Mutating a nanobody against a ferrochelatase

The target is ferrochelatase from Ahtivirus sagseatwo: MTYAISGYDFLPSLLDEREVSYLGAILNKEFESRTAAWDEGRGMTKMIYKPPCAEVYYHRVQYFLNSYLRTDLLETYWFCTRYYNKSFMAAHTDRNACEVSVSLNITQDQPWELQLLDRFGAKQKFETLPGDAVLYSGIDLEHWRTPYQGEQYTQLFFHYVRSTGPYNREQGDEGPADYGV

The starting nanobody, numbered sequentially rather than by an antibody scheme, is: QVQLVESGGGLVQPGGSLRLSCAASGFDFDVTVMGWFRQDPGKEREFVAALVTLGDSTAYADSVKGRFTISRDNAKNTLYLQMNNPKPEDTAVYYCARPGYQYSVYSVESYGYWGQGTQVTVSS

Modelled complex:
């Protein structure tokens, strides 16, 4: 497994075209009621904490990952971000509650690479399509995105911890306080 | 491994100027956030300024706005703090820093890598 060795894996079509199109349509309506906020580390974004429409996929992906990684995962949280023209993601690693993370493309009008530094110090770039995802160890791997050249990009994040790992006490973590409650 | 080394501190008169430097290595300077913090003895570190390289944006504490300028030289992997019109209240140890795992450019807790600090003394 690439994940066990390098800390990441590419998951093509984690959601199929119908699923991602349906989810995108619901999220488009949900984001209409949200106010965009400026953040120096990401630029202009909108955020939805644990959107209900994604809950079934959060659990389905958890069960898939239990088999794929041969370990039992515990839930922490899921989260959805909408990015705009010139939005970015400065290089960082994640909180311990994000030990096992899935970054899932929902909608885009232009390609946008997720970049990360793998465990061997090599830069990796992932150009995804809606429904594709990157599985990564967010606490270990620095990751970033350069300024978006399109108008709108929607990304869904699923976070878990391993039941037998050092961060299993993070189970049920509610996410950062600034994730728009 | 991340290394941050500040230099350029010293004694400066009010109304003068001083430029601090931070030499950075062990990470991709072009994609990160860098910050300046300062600390009086016995007090917590406080935010001074931040530069977000990917967003090409800066943030400043209200107390230094209009007087201090954060900048960079990517060819030298160096962060700068230009201190114009310093006041006696700006006397402190100045640290450059880089985020660790959480992202708020204003919050000390977001920064996981710190330099050793450089003393700035503004005479009265």
């Amino acid at each position: 497994m690439t994940y066990a060795i390098s800390g990441y894996d590419f998951l093509p079509s984690l959601l199929d075209e119908r699923e991602v199109s349906y989810l995108g349509a619901i999220l488009n309506k949900e984001f209409e009621s949200r106010t965009a906020a400026w953040d120096e580390g990401r630029g202009m974004t909108k955020m939805i904490y644990k959107p209900p429409c994604a809950e079934v996929y959060y659990h389905r992906v958890q069960y898939f990952l239990n088999s794929y990684l041969r370990t039992d995962l515990l839930e922490t949280y899921w989260f959805c971000t909408r990015y705009y023209n010139k939005s970015f993601m400065a290089a960082h690693t994640d909180r311990n509650a994000c030990e096992v993370s899935v970054s899932l493309n929902i909608t885009q009008d232009q390609p946008w690479e997720l970049q990360l530094l793998d465990r061997f110090g090599a830069k990796q770039k992932f150009e995804t399509l809606p429904g594709d995802a990157v599985l990564y160890s967010g606490i270990d791997l620095e990751h970033w995105r350069t300024p978006y050249q399109g108008e709108q990009y929607t990304q869904l994040f699923f976070h878990y911890v391993r039941s037998t790992g050092p961060y299993n006490r993070e189970q049920g973590d509610e996410g950062p306080a600034d994730y728009g409650v | 491994q991340v290394q941050l080394v500040e230099s350029g501190g010293g004694l400066v008169q009010p109304g003068g100027s001083l430029r601090l430097s931070c030499a950075a290595s062990g990470f991709d300077f072009d994609v990160t956030v860098m910050g300046w913090f300062r600390q009086d003895p016995g007090k917590e570190r406080e935010f001074v300024a931040a530069l977000v390289t990917l967003g090409d944006s800066t943030a400043y504490a209200d107390s230094v706005k209009g007087r201090f300028t954060i900048s960079r030289d990517n060819a030298k992997n160096t962060l700068y703090l230009q201190m114009n019109n310093p006041k006696p209240e700006d006397t402190a140890v100045y640290y450059c820093a880089r985020p660790g795992y959480q992202y708020s450019v204003y919050s000390v807790e977001s920064y996981g890598y710190w330099g050793q600090g450089t003393q700035v003394t503004v005479s009265s």

All structures and outcomes here are computed predictions, untested by experiment.

The starting nanobody serves as the first template, the design against which a mutant is compared. Gly100Asp replaces a CDR3 glycine whose backbone hydrogen-bonds to target Thr93. With this mutation, predicted binding gets worse. No reliable pose emerges, so the cause is uncertain, though a charged side chain may be awkward so close to the target's backbone. Gly100 stays.

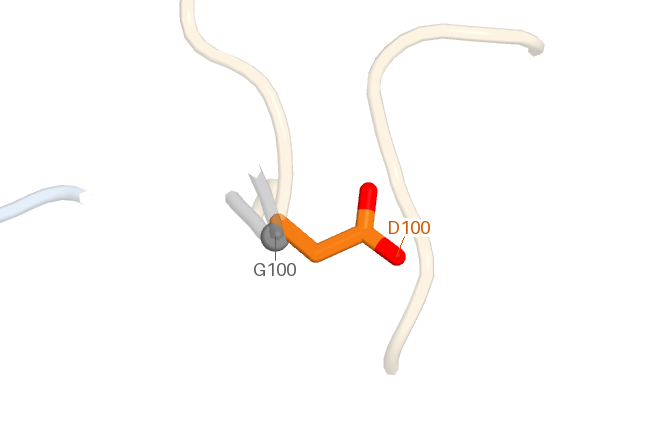
Gly100Asp, with no target residue near enough to draw; close-ups show old side chains in gray, new ones in orange and target residues in blue. Throughout, dashed lines are the polar contacts of just the one model drawn; only those that persist from model to model count as bonds in the text.

Leu54Tyr changes a CDR2 leucine that packs against target Phe88, Trp144 and Thr146. This mutant is predicted to bind less avidly than the template. It too cannot be placed with confidence. A rigid phenol ring may be too bulky for this largely aromatic patch, and the mutation is dropped.

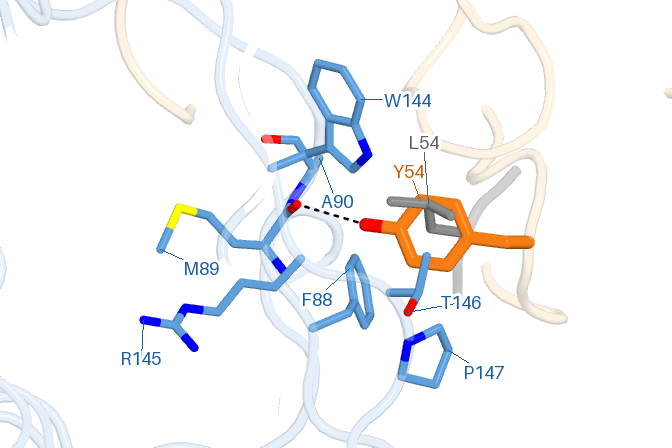
Leu54Tyr with target Phe88, Trp144 and Thr146.

Gln102Leu alters a CDR3 residue that only grazes target Thr93, Arg95 and Pro176. Following this mutation, the nanobody is predicted to bind far more strongly. The leucine lies near target Gly41, Ala90, His92 and Thr93, but contacts this light do not explain so large a gain. The mutant becomes the template.

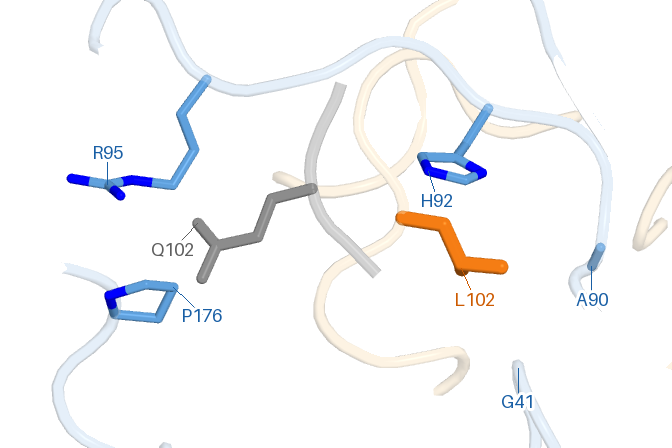
Gln102Leu with target Gly41, Ala90, His92, Arg95 and Pro176.

The next mutant combines Leu54Ile, Gly55Ala and Tyr103Gly. In the current template, Leu54 rests on target Phe88 and Thr146, Gly55 brushes Phe88, and Tyr103 lies against Asp178. Predicted binding improves. Ile54 packs on target Phe88, Ala90, Trp144 and Thr146, Ala55 meets Phe88, and Gly103 makes only faint contacts. The binder's Leu102 now reaches target Arg42 and Met89, while Gly100 loses a hydrogen bond to Thr93. Fuller hydrophobic packing plausibly helps, although no single mutation can be credited. All three are carried forward.

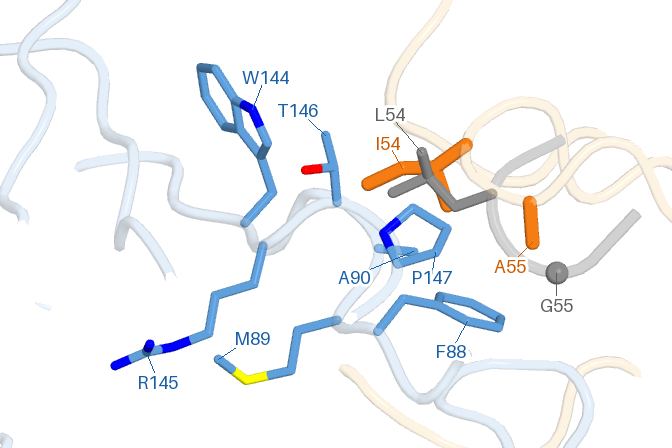
Leu54Ile and Gly55Ala with target Phe88, Ala90, Trp144 and Thr146.

Leu102Glu is paired with Tyr106Arg. The leucine touches target Arg42, Met89 and His92, and the tyrosine both packs on and hydrogen-bonds to target Glu40. The mutant is expected to bind more avidly than the template. Glu102 retains only the His92 contact, while Arg106 lies along Glu40 and forms a salt bridge with it. This charge pairing may outweigh the lost packing, though the mutations are not tested separately. Both enter the template.

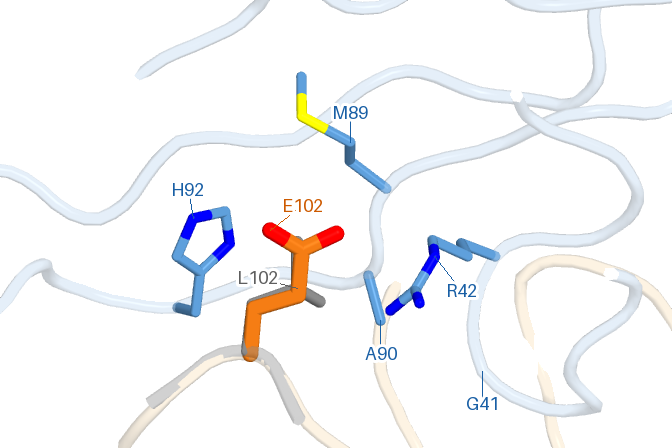
Leu102Glu with target Arg42, Met89 and His92.

Ser57Val comes with the reversion Glu102Leu. Ser57 has no persistent contact with the target, and Glu102 rests on target His92. Following these mutations, the nanobody is predicted to bind more weakly. Val57 gains packing on target Trp38, Glu40 and Phe88, and Leu102 still meets His92, so the contacts offer no clear reason. Added contact evidently need not improve a design, and the template stands.

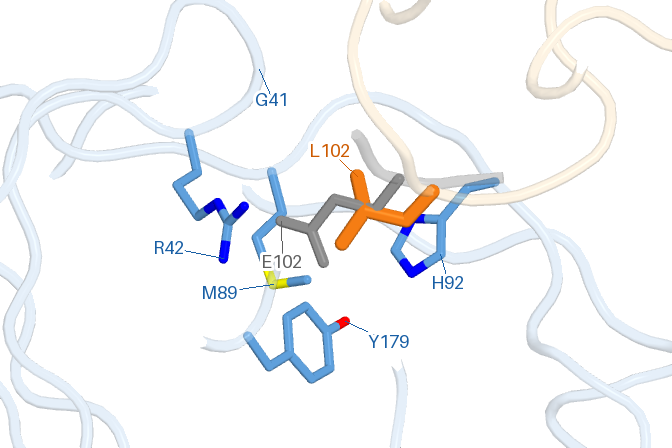
Glu102Leu with target Arg42, Met89 and His92.

Thr32Pro and Val33Thr change neighbors in CDR1. Both original residues graze target Ala90, and Thr32 also grazes Ala91. Here predicted binding gets much worse. The new side chains remain marginal, but the binder's Val31 loses its backbone hydrogen bond to target Ala91. In CDR3, Gly100 and Glu102 gain hydrogen bonds to target Thr93, Tyr101 leaves Asp94, and Glu102 approaches that residue's like charge. Proline restricts backbone geometry and may distort CDR1, although the threonine could also contribute. Neither is kept.

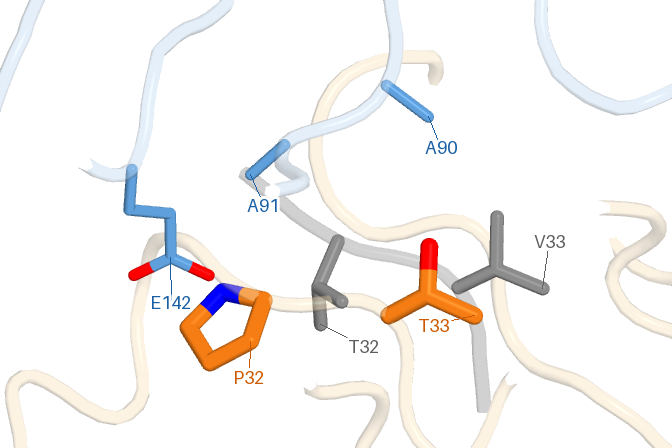
Thr32Pro and Val33Thr with target Ala90, Ala91 and Glu142.

Val52Thr and Ser104Arg replace a valine that packs on target Phe88 and a serine that skims target Asp39. This mutant is predicted to bind far less avidly than the template. Thr52 keeps the Phe88 contact and hydrogen-bonds to the backbone of target Glu40, while Arg104 scarcely reaches Asp178. The binder's Gly100 trades its backbone-to-backbone bond with target Thr93 for another hydrogen bond to that residue, and Glu102 nears the like-charged Asp94. Either this shift in CDR3 or a polar group beside Phe88 could be costly. The template is unchanged.

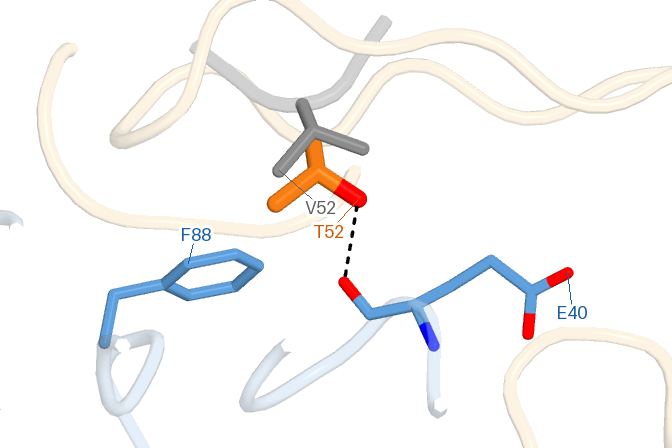
Val52Thr with target Glu40 and Phe88.

Val31Ile is combined with Pro99Leu. Val31 pairs its backbone with target Ala91 and packs on Trp144, whereas Pro99 has no lasting contact. Following these mutations, modelled binding is stronger. Ile31 preserves both interactions and adds packing on Ala91. Leu99 lightly touches target Ala90 and Ala91, and the binder's Tyr101 leaves target Asp94. The slightly larger side chain at 31 may fill the space better, though removing the proline could matter too. This mutant becomes the template.

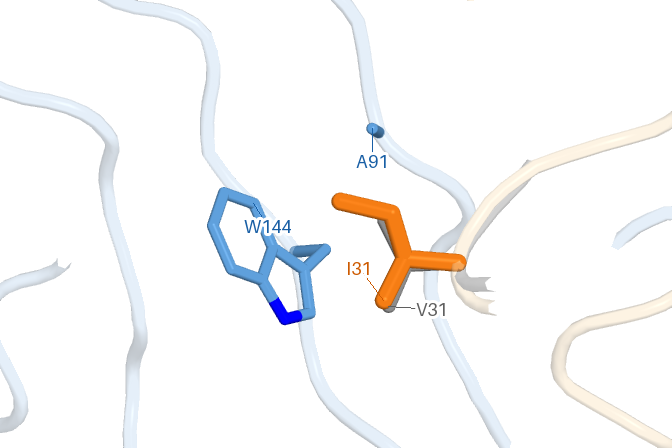
Val31Ile with target Ala91 and Trp144.

Gly103Arg puts a long, positive side chain where glycine only brushes target Asp178. Predicted binding stays about where it was. The arginine finds no salt bridge and sits near the like charge of target Arg95. The position seems to have room for it but little to offer in return, so the template keeps glycine.

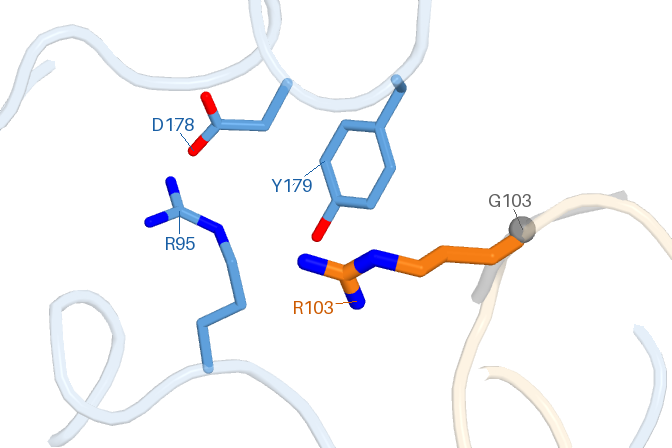
Gly103Arg with target Arg95, Asp178 and Tyr179.

Val33Ala, Thr53Leu and Glu102Leu are introduced together. Val33 grazes target Ala90, Thr53 makes no regular contact, and Glu102 packs on His92 close to the negative Asp94 of the target. The mutant is expected to bind less avidly than the template. Leu102 removes that repulsion and adds packing on target Met89, while contacts at 33 and 53 are unchanged. The contacts thus leave the loss unexplained; the mutations at 33 and 53 might disturb the nanobody's own loops. None is retained.

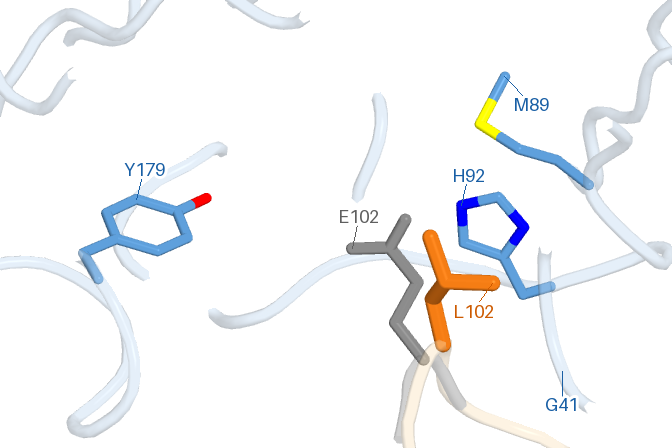
Glu102Leu with target Gly41, Met89, His92 and Tyr179.

Ile31Met and Val52Asp alter two hydrophobic contacts, the isoleucine's with target Ala91 and Trp144 and the valine's with target Phe88. Following these mutations, predicted binding is far weaker, and no dependable pose is found. A carboxylate beside Phe88 and near the acidic Glu40 is a plausible cause, but the flexible methionine may share responsibility. Both are discarded.

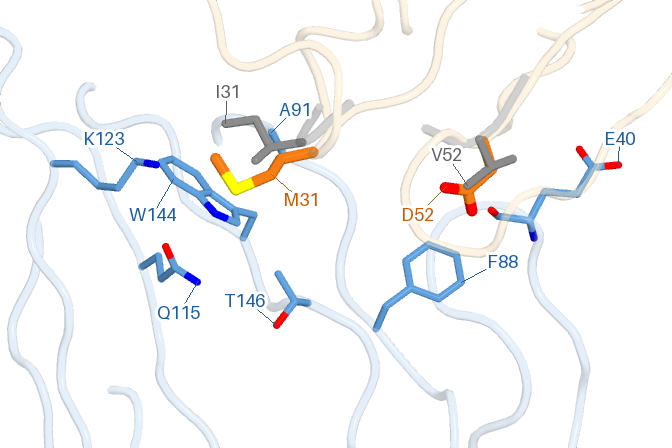
Ile31Met and Val52Asp with target Glu40, Phe88, Ala91 and Trp144.

Ala59Arg and Gly103His enlarge two small residues. Ala59 packs on target Glu40, and Gly103 lies at the fringe of target Asp178. For this pair, predicted binding gets worse. Arg59 packs on target Trp38 and Glu40 and hydrogen-bonds to the Glu40 backbone, while His103 hardly engages Asp178. These contacts do not account for the decline, though Arg59 forms no salt bridge to repay any burial of its charge. The template stays.

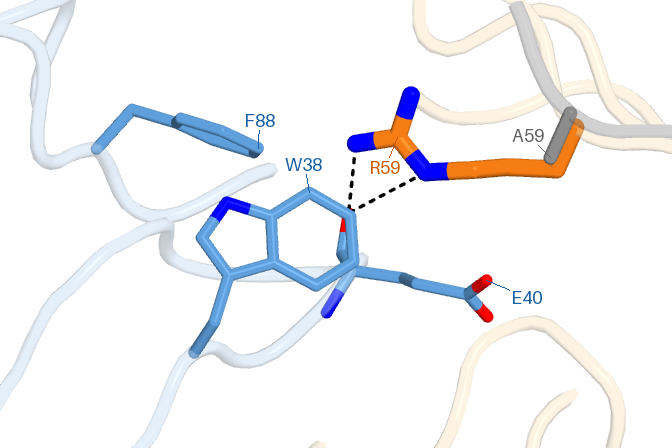
Ala59Arg with target Trp38, Glu40 and Phe88.

Another mutant carries Ile31Phe, Thr32Ser and Gly100Asp. Ile31 packs on target Ala91 and Trp144, Thr32 skims Ala90, and the backbones of Ile31 and Gly100 bond to those of target Ala91 and Thr93, respectively. The mutant is expected to bind far less avidly than the template. Phe31 packs on target Lys123 and Trp144 but loses Ala91, hydrogen bond included, and Ser32 drifts out of contact. Asp100 keeps the Thr93 bond and adds another, and the binder's Glu102 also bonds to Thr93. Aspartate can therefore fit here, despite faring poorly alone, and the large ring may be prying CDR1 away. All three are dropped.

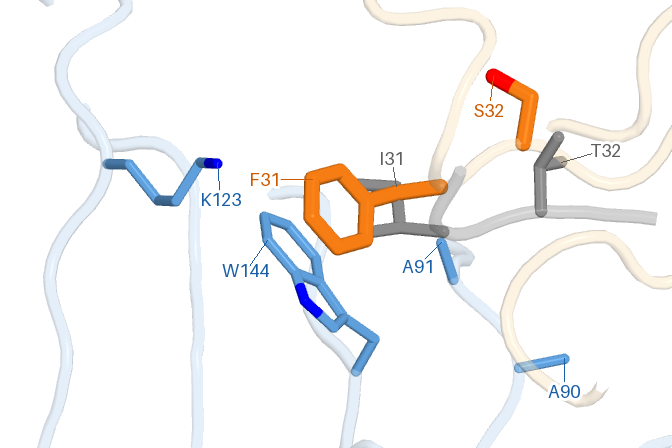
Ile31Phe and Thr32Ser with target Ala90, Ala91, Lys123 and Trp144.

Val52Phe and Arg106Glu replace the valine on target Phe88 and the arginine that forms a salt bridge with target Glu40. Following these mutations, the nanobody is predicted to bind much more weakly. Phe52 still meets Phe88, but Glu106 has no stable contact, and the binder's Ala59 also loses Glu40. Turning attraction into repulsion is a likely cause, perhaps compounded by crowding at 52. Neither mutation is adopted.

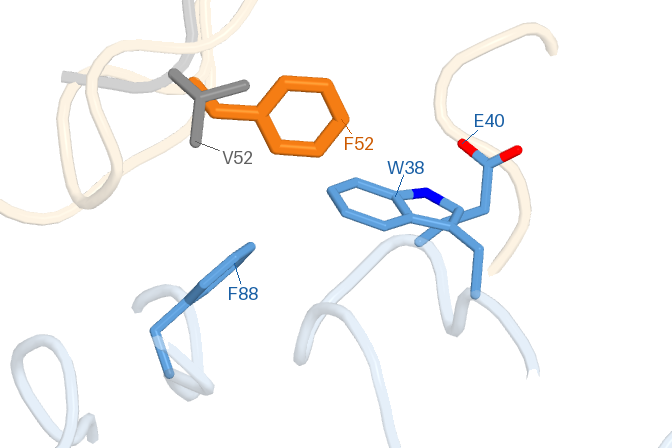
Val52Phe with target Trp38, Glu40 and Phe88.

Asp28Gly accompanies Ile54Val and Ala55Val. Asp28 forms a salt bridge with target Lys123, Ile54 packs on target Phe88, Ala90, Trp144 and Thr146, and Ala55 rests on Phe88. Predicted binding gets much worse. The salt bridge disappears, and the shorter Val54 gives up Trp144 and Thr146 while reaching Pro147. Val55 stays on Phe88. The binder's Gly100 and Glu102 gain hydrogen bonds to target Thr93, and Glu102 meets Tyr179, but these apparently cannot offset the losses. The template is retained.

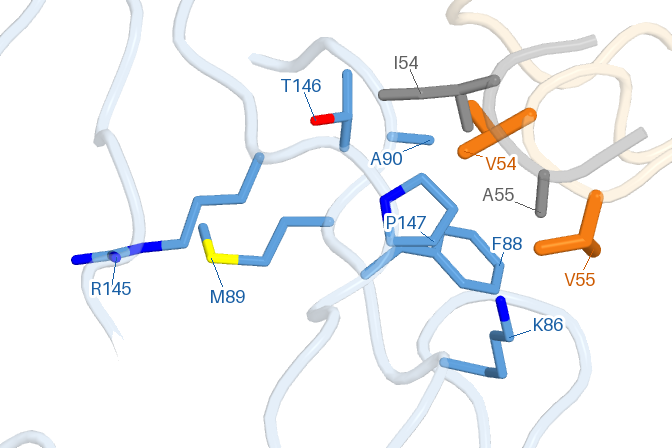
Ile54Val and Ala55Val with target Phe88, Ala90, Thr146 and Pro147.

The best design overall is the template established by Val31Ile and Pro99Leu, which also carries Leu54Ile, Gly55Ala, Gln102Glu, Tyr103Gly and Tyr106Arg. Its interface is modelled with confidence, and it is predicted to bind far better than the starting nanobody.

Its sequence is: QVQLVESGGGLVQPGGSLRLSCAASGFDFDITVMGWFRQDPGKEREFVAALVTIADSTAYADSVKGRFTISRDNAKNTLYLQMNNPKPEDTAVYYCARLGYEGSVRSVESYGYWGQGTQVTVSS

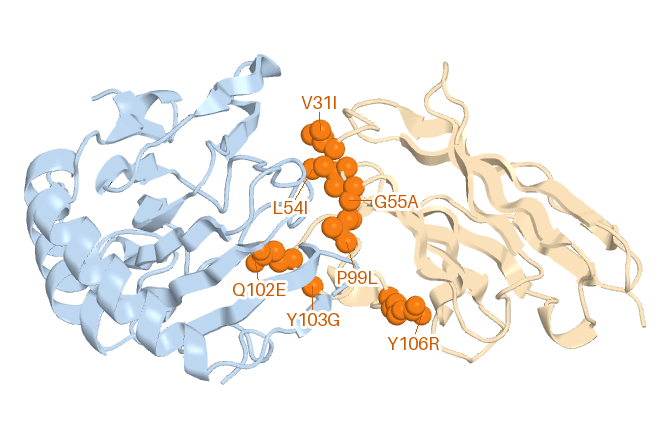
The final complex, with the target pale blue, the binder pale orange and side chains that differ from the start as orange spheres.

For this target, the predictions favor modest aliphatic side chains against the aromatic residues: binder Ile31 on target Trp144 and Ala91, Val52 and Ala55 on Phe88, and Ile54 spanning Phe88, Ala90, Trp144 and Thr146. They favor keeping the backbone hydrogen bonds from binder residues 31 and 100 to target Ala91 and Thr93. Complementary charges complete the interface, with binder Asp28 facing target Lys123, Arg98 facing Glu142, and Arg106 facing Glu40, on which Ala59 and Val105 also pack. At binder position 102, beside target His92, leucine is favored over glutamine, and glutamate serves well in a design with Arg106. Position 103 needs no side chain.

The predictions disfavor tyrosine at binder position 54 and aspartate at 100. With less certainty, because these mutations come in combinations, they disfavor aromatic rings at 31 and 52, polar residues at 52, proline at 32, a shorter side chain at 54, an acid at 106 and loss of the acid at 28. Extra contacts alone, including further hydrogen bonds to target Thr93, are no sign of better predicted binding.